The binder covers a mostly helical patch on a helix-turn-helix protein from Phyllobacteriaceae. This surface offers tyrosine rings, threonines, acidic side chains and exposed backbone where helices give way to loops.

Target sequence: MGEIIEAITAALNSGANVITALRDAYGYSIEDLSTTSGLAVSEVEDLEAGNIDPAKLARLTASLGLPEGLGQPEETGMPARLAS

Starting design, a 93-residue minibinder: SREEKYEEALRLVREIIQYLALKEELSEEDRRVVTEILNQVREIIKEAGDEEIEEFIEYILRQIEEGIGVNELKQHAHYLFFLIRERRDRARQ

In silico complex, binder last:
Amino acid sequence: MGEIIEAITAALNSGANVITALRDAYGYSIEDLSTTSGLAVSEVEDLEAGNIDPAKLARLTASLGLPEGLGQPEETGMPARLAS
Amino acid sequence: SREEKYEEALRLVREIIQYLALKEELSEEDRRVVTEILNQVREIIKEAGDEEIEEFIEYILRQIEEGIGVNELKQHAHYLFFLIRERRDRARQ
């Protein structure tokens, strides 16, 4: 259960894009993330390209049950906050 | 075939995922809806002979009865999808 969250955290700590980390951890395509989150495919593609709209990212992460703020722009400290 | 059973199970788990996607909390009705679908998935997985995934489904069902939160249930649903898809991919030889 926590293995996927640990994999996502490790990928983010290694510098991976948050959408790429999520796709790799779950084995999802862009289309899978679009369907799960309710975002358009182009919106998921924009997030993976680095155009991070905080509200869209939050919707995607909330649909997965992940902590709000995962992978959002910030200077320090955020990746360690998955357990709560 | 086993592949077909896993495909059917995946469709049902996707329904759970979509049902939960924008929920911020779980009502009693939500728990009943998800439980009903998970029972269907469990029967399909049992017919496929996959004891490990069957045990995980039974674990999720117990967590729902014990008051699991919506975020944890979403995480379980996505992990269940991952596991079943991995099994389906193996069955596709």

The binder meets the patch with its first and fourth helices. All structures and binding effects here are predictions, not measurements. Each candidate adds mutations to the incumbent, the best binder so far.

## Candidate 1

What does Gln18→Lys/Phe82→Tyr do?

Predicted affinity is essentially unchanged, and the starting design remains the incumbent. On the first helix, Lys18 rests against target Thr35 as glutamine does. On the fourth, the ring at position 82 trades target Tyr26 for Ile4.

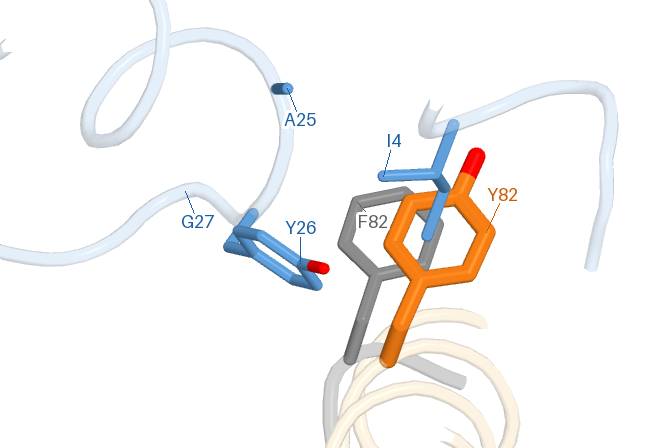
Phe82→Tyr near target Ile4 and Tyr26, with the old side chain gray, the new one orange and target residues blue. Each close-up shows one of several predicted models, with close polar atoms joined by dashes; a bond that most other predictions lack is treated as absent in the text.

## Candidate 2

How does Gln75→Phe fare?

It is predicted to diminish binding and is dropped. The binder's Gln75, on the fourth helix, hydrogen-bonds to the backbone of target Gly65. Phenylalanine cannot make that bond, a plausible cost, although its own placement is uncertain.

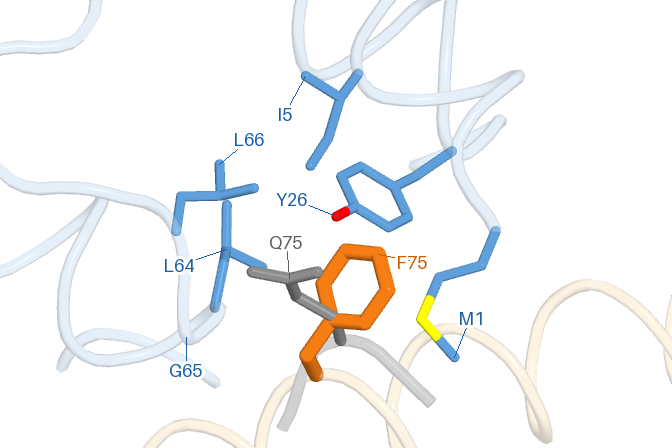
Gln75→Phe beside target Met1, Leu64 and Gly65.

## Candidate 3

What follows from Arg85→Trp?

The modelled interaction gets weaker, so arginine stays. From the fourth helix it forms a salt bridge with target Asp32 and hydrogen-bonds to the backbone of target Tyr26 and Gly27. Tryptophan has no reliable placement, but it lacks the charge and flexible reach that seem to suit this site.

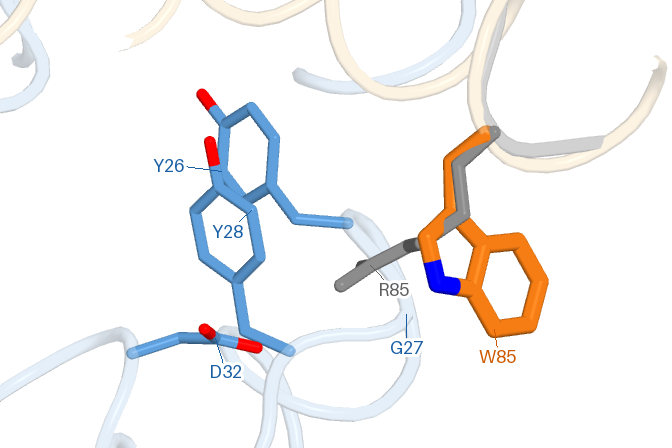
Arg85→Trp laid onto the earlier design's pose, with target Tyr26, Gly27, Tyr28 and Asp32.

## Candidate 4

What about the charge reversal Lys74→Glu?

This is expected to reduce affinity and is not kept. The binder's Lys74, also on the fourth helix, hydrogen-bonds to the backbone of target Ala62 near a helix end. Glutamate's position is unresolved, but it cannot donate that bond, and exposed carbonyls generally favor a positive neighbor.

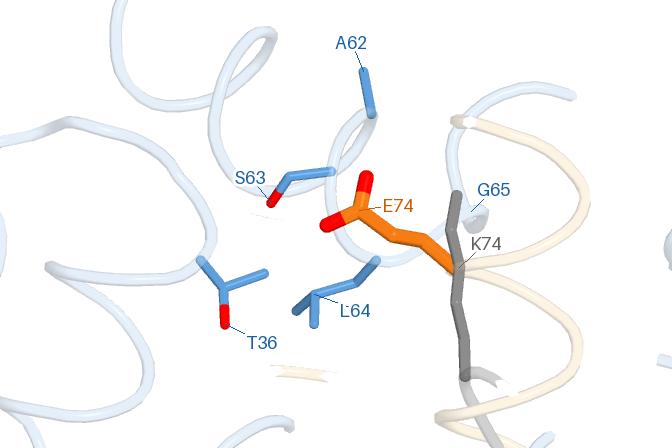
Lys74→Glu with target Ala62 through Gly65.

## Candidate 5

How does Gln75→Phe/His78→Asn compare?

The pair is predicted to bind more weakly and is set aside. The binder's His78 nestles among target Tyr26, Tyr28, Thr36 and Leu64, hydrogen-bonding to Tyr28 and the Ser63 backbone. Asparagine may fill that space poorly, but the new geometry is uncertain, and Gln75→Phe is unfavorable even alone.

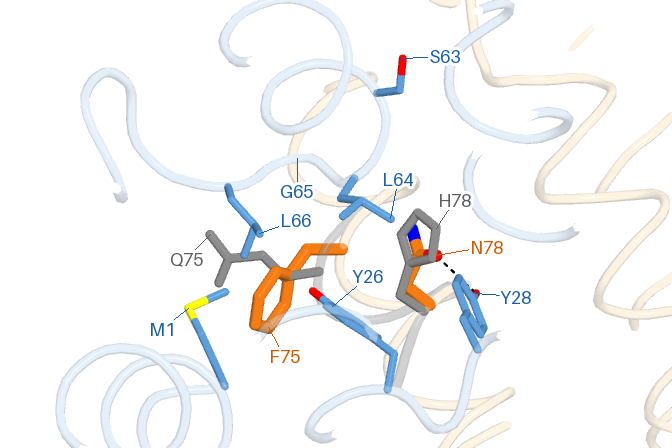
Gln75→Phe/His78→Asn among target Tyr26, Tyr28, Ser63 and Gly65.

## Candidate 6

What happens with Phe82→Met/Glu86→Lys?

Predicted affinity increases, making this the new incumbent. The binder's Met82 touches target Ile4 as well as Tyr26, perhaps because a flexible chain settles between them. Position 86 makes no lasting target contact before or after, though its charge reversal could suit an acidic target. Neither mutation can be credited separately.

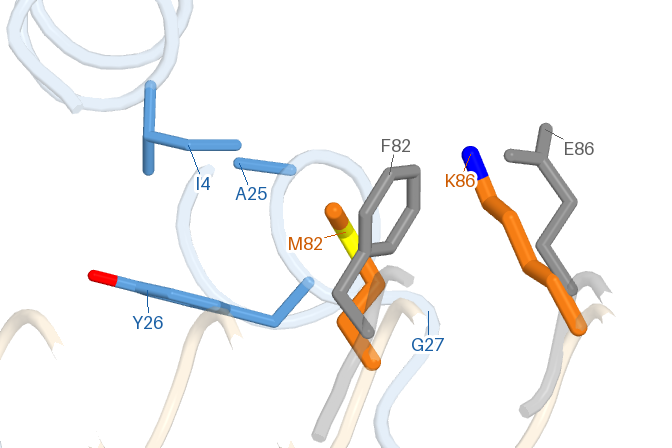
Phe82→Met/Glu86→Lys with target Ile4, Ala25 and Tyr26.

## Candidate 7

Where does Ala21→Glu/Gln75→Val lead?

The modelled interaction gets much weaker, and the incumbent stands. Neither new side chain can be placed reliably. Valine cannot reproduce glutamine's bond to target Gly65, while glutamate may crowd the spot where the binder's Ala21 grazes target Thr36, Ala62 and Ser63.

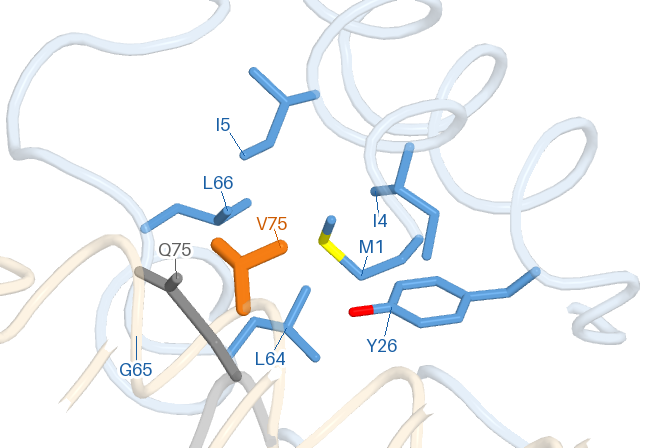
Gln75→Val near target Met1, Leu64 and Gly65.

## Candidate 8

What is the effect of Lys74→Met/Arg85→Tyr?

It is predicted to diminish binding sharply and is discarded. No dependable arrangement emerges. Both positive charges disappear, so the likely losses are lysine's bond to target Ala62 and arginine's salt bridge with target Asp32.

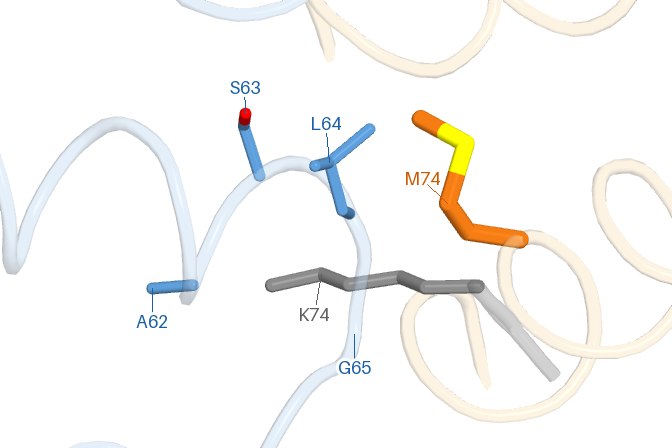
Lys74→Met beside target Ala62 through Gly65.

## Candidate 9

How does the design respond to Ile17→Gln?

It is predicted to bind far more tightly and becomes the incumbent. Isoleucine, on the first helix, simply leans on target Thr36, whereas glutamine hydrogen-bonds to target Tyr28. Giving that tyrosine's hydroxyl a polar partner probably explains the gain, perhaps helped by a new contact between binder Arg14 and target Thr36.

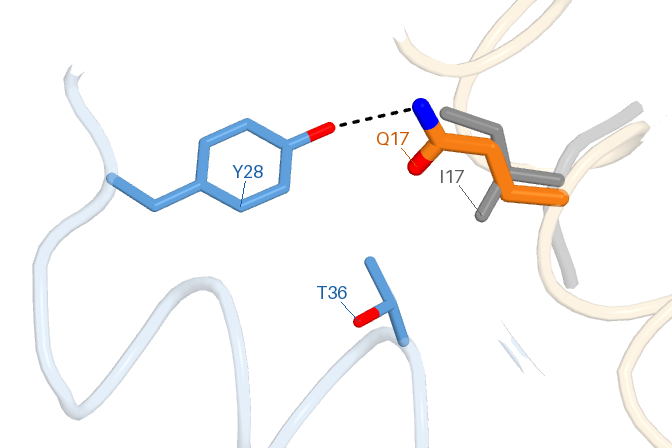
Ile17→Gln with target Tyr28 and Thr36.

## Candidate 10

What comes of Ala21→Gly/Phe81→Arg?

Predicted affinity decreases steeply, and neither mutation is retained. The binder's Phe81 lies against target Tyr28, an aromatic pairing that arginine may replace poorly, and glycine could loosen the first helix. The variant's structure is too uncertain to confirm either idea.

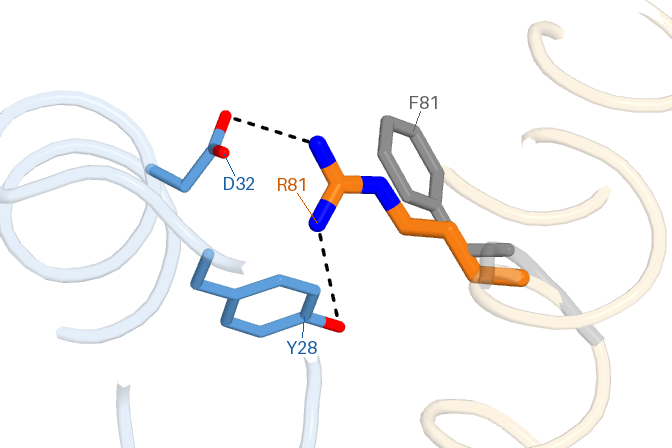
Phe81→Arg near target Tyr28 and Asp32.

## Candidate 11

How does Met82→Tyr/Arg85→Lys turn out?

The combination is expected to reduce affinity, so the incumbent holds. Tyrosine keeps the contacts with target Ile4 and Tyr26 and adds a hydrogen bond to target Glu3. Lysine still reaches the target backbone but loses the salt bridge to Asp32, suggesting that positive charge alone cannot replace arginine.

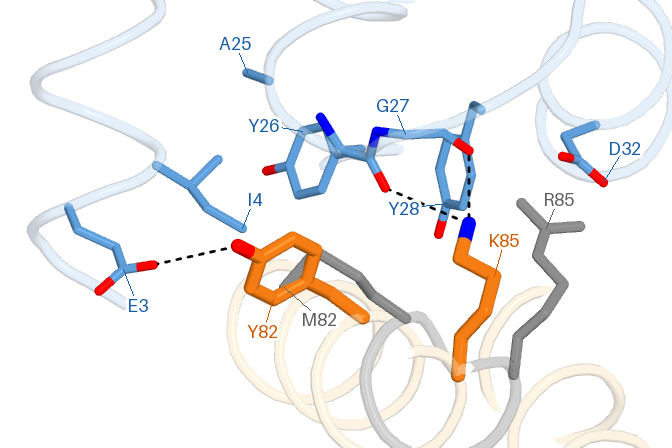
Met82→Tyr/Arg85→Lys with target Glu3, Ile4, Tyr26 and Asp32.

## Candidate 12

What does Phe56→Met/Lys74→Glu bring?

The modelled interaction gets far weaker, and the pair is dropped. The binder's Phe56, on the third helix, only brushes target Met1. Neither replacement has a trustworthy position. Losing the bond to target Ala62 probably hurts again, while methionine's share is unclear.

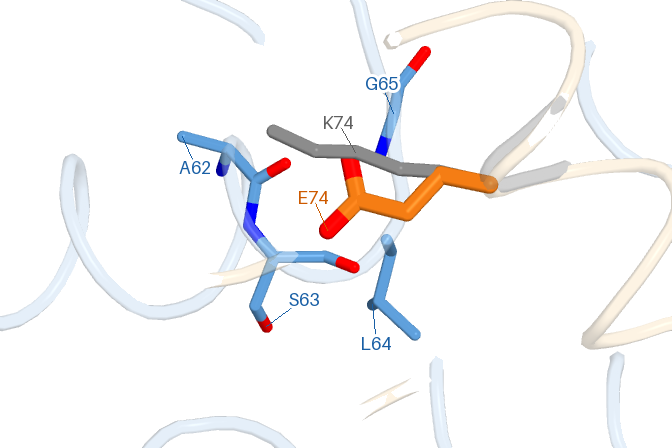
Lys74→Glu laid onto the earlier design's pose, beside target Ala62 through Gly65.

## Candidate 13

And His78→Asn/Arg85→Lys?

This candidate is predicted to bind much more weakly and goes no further. Its contacts cannot be read with confidence, but it plausibly gives up both histidine's fit against the target tyrosines and arginine's bridge to target Asp32.

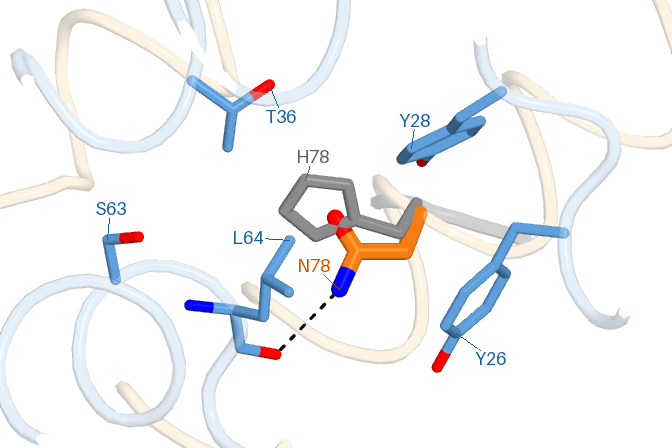
His78→Asn among target Tyr26, Tyr28, Thr36, Ser63 and Leu64.

## Candidate 14

What results from Gln18→Lys/Ala21→Gly?

Predicted affinity decreases, leaving the incumbent in place. The binder's Gln18 by now hydrogen-bonds to the backbone of target Thr35, which lysine only skims. That loss, or glycine's low helix propensity, may outweigh new contacts between binder Leu22 and target Arg59, Ala62 and Ser63.

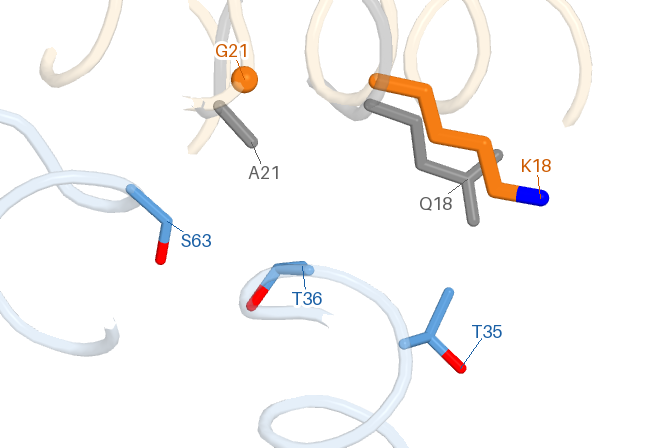
Gln18→Lys/Ala21→Gly near target Thr35, Thr36 and Ser63.

## Candidate 15

How does Arg14→Met perform?

It is expected to reduce affinity greatly, so arginine remains on the first helix. Methionine still meets target Thr35 but loses the Thr36 contact and the salt bridge with Asp32. The missing charge pair is the likeliest cause, and a new hydrogen bond from binder His78 to target Thr36 does not compensate.

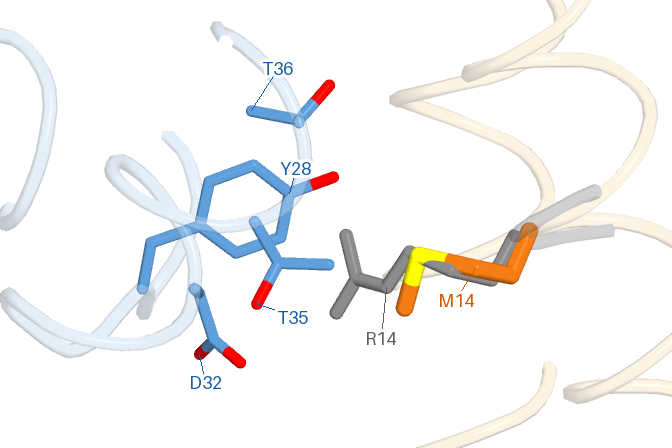
Arg14→Met with target Asp32, Thr35 and Thr36.

## Candidate 16

What about Asn71→Ser?

Predicted binding stays about level, and the mutation is not adopted. Either small polar side chain sits against target Gly65, suggesting some tolerance at this fourth-helix position.

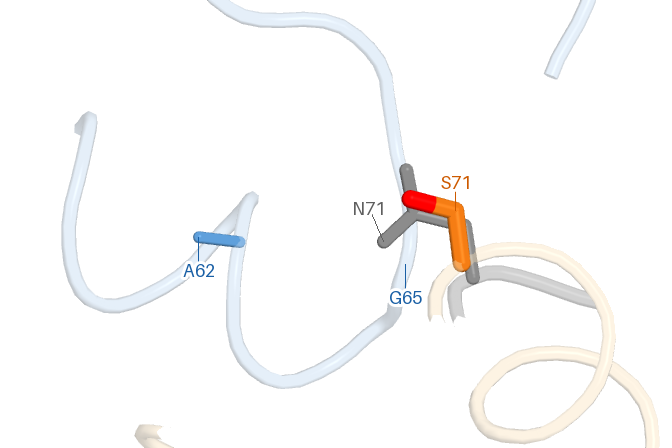
Asn71→Ser beside target Ala62 and Gly65.

## Candidate 17

What happens with Gln18→Lys/Met82→Tyr?

The pair is predicted to boost binding and takes over as incumbent. Lysine lies against target Thr35 without glutamine's backbone bond, and tyrosine touches target Ile4 and Tyr26 as methionine does. These contacts do not explain the gain. The same residues make little difference in the first candidate, so their surroundings appear to matter.

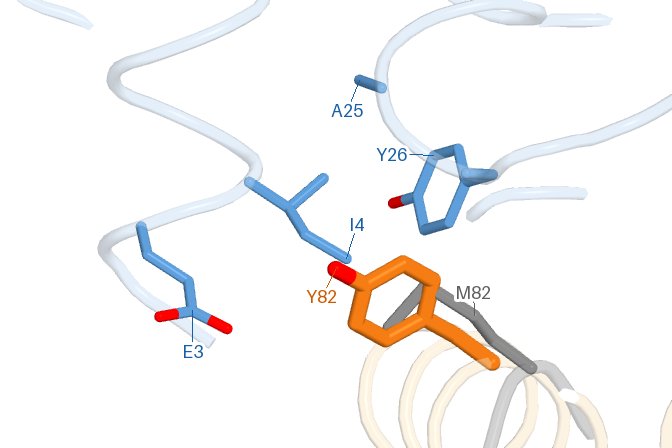
Met82→Tyr near target Glu3, Ile4 and Tyr26.

## Candidate 18

How does Lys18→Ala/Lys74→Val compare?

Predicted affinity decreases substantially, and both lysines stay. The new geometry is unsettled, but alanine offers target Thr35 less surface, and valine's side chain cannot hydrogen-bond to target Ala62.

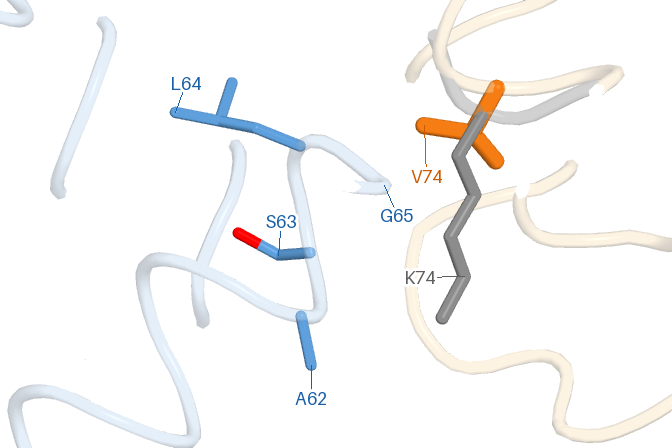
Lys74→Val with target Ala62 through Gly65.

## Candidate 19

What does Leu22→Tyr/Lys74→Asn do?

The modelled interaction gets much weaker, so neither is kept. From a binder loop, tyrosine settles against target Gly38 and Arg59, where leucine hardly reaches Arg59. Asparagine, apparently too short, loses the bond to target Ala62. Binder Arg14 also slips off target Thr35 and Thr36, and together these losses may outweigh the added contact.

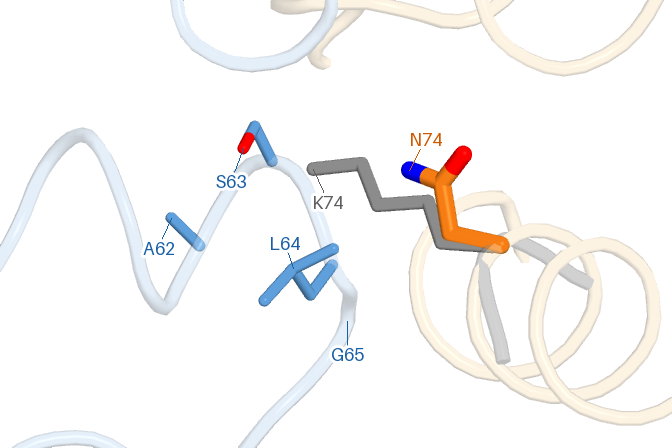
Lys74→Asn beside target Ala62 through Gly65.

## The resulting design

The best design overall is candidate 17: SREEKYEEALRLVREIQKYLALKEELSEEDRRVVTEILNQVREIIKEAGDEEIEEFIEYILRQIEEGIGVNELKQHAHYLFYLIRKRRDRARQ

It carries Ile17→Gln/Gln18→Lys/Phe82→Tyr/Glu86→Lys and is predicted to bind far more tightly than the starting design, with a confidently modelled interface.

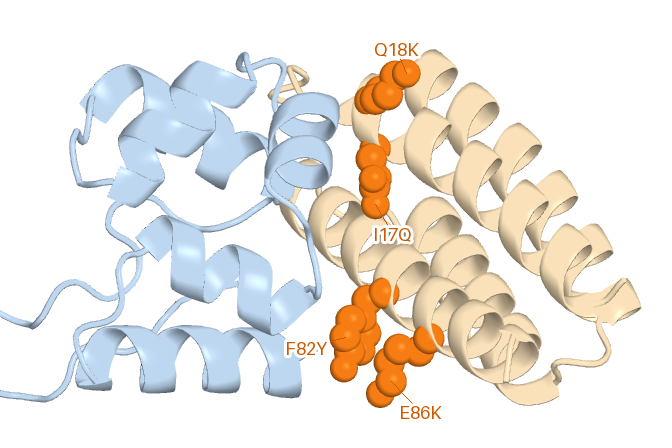
The final complex, with the target pale blue, the binder pale orange and side chains that differ from the start as orange spheres.

## What does this target want from a binder?

On the binder's first helix, the predictions favor well-placed polar groups: Arg14 to pair with target Asp32, and Gln17 to hydrogen-bond with target Tyr28. On the fourth, they favor long hydrogen-bond donors: Lys74 and Gln75 for the target backbone at Ala62 and Gly65, and Arg85 for target Gly27 and Asp32. A single mutation supports each of these choices.

Between these anchors, binder His78 and Phe81 lie against the target's tyrosine patch, and binder Tyr79 covers the target's N-terminus. Rings look suitable here, though positions 78 and 81 change only alongside other mutations and 79 is untested. Binder position 82 accepts methionine or tyrosine spanning target Ile4 and Tyr26, with tyrosine favored alongside Lys18 in the final design. Binder position 71 tolerates serine.

The predictions argue against removing the positive charge at binder positions 14, 74 or 85, or putting a hydrophobic side chain at 75. On the less direct evidence of paired mutations, they also discourage lysine at 85 and glycine or glutamate in place of the binder's Ala21.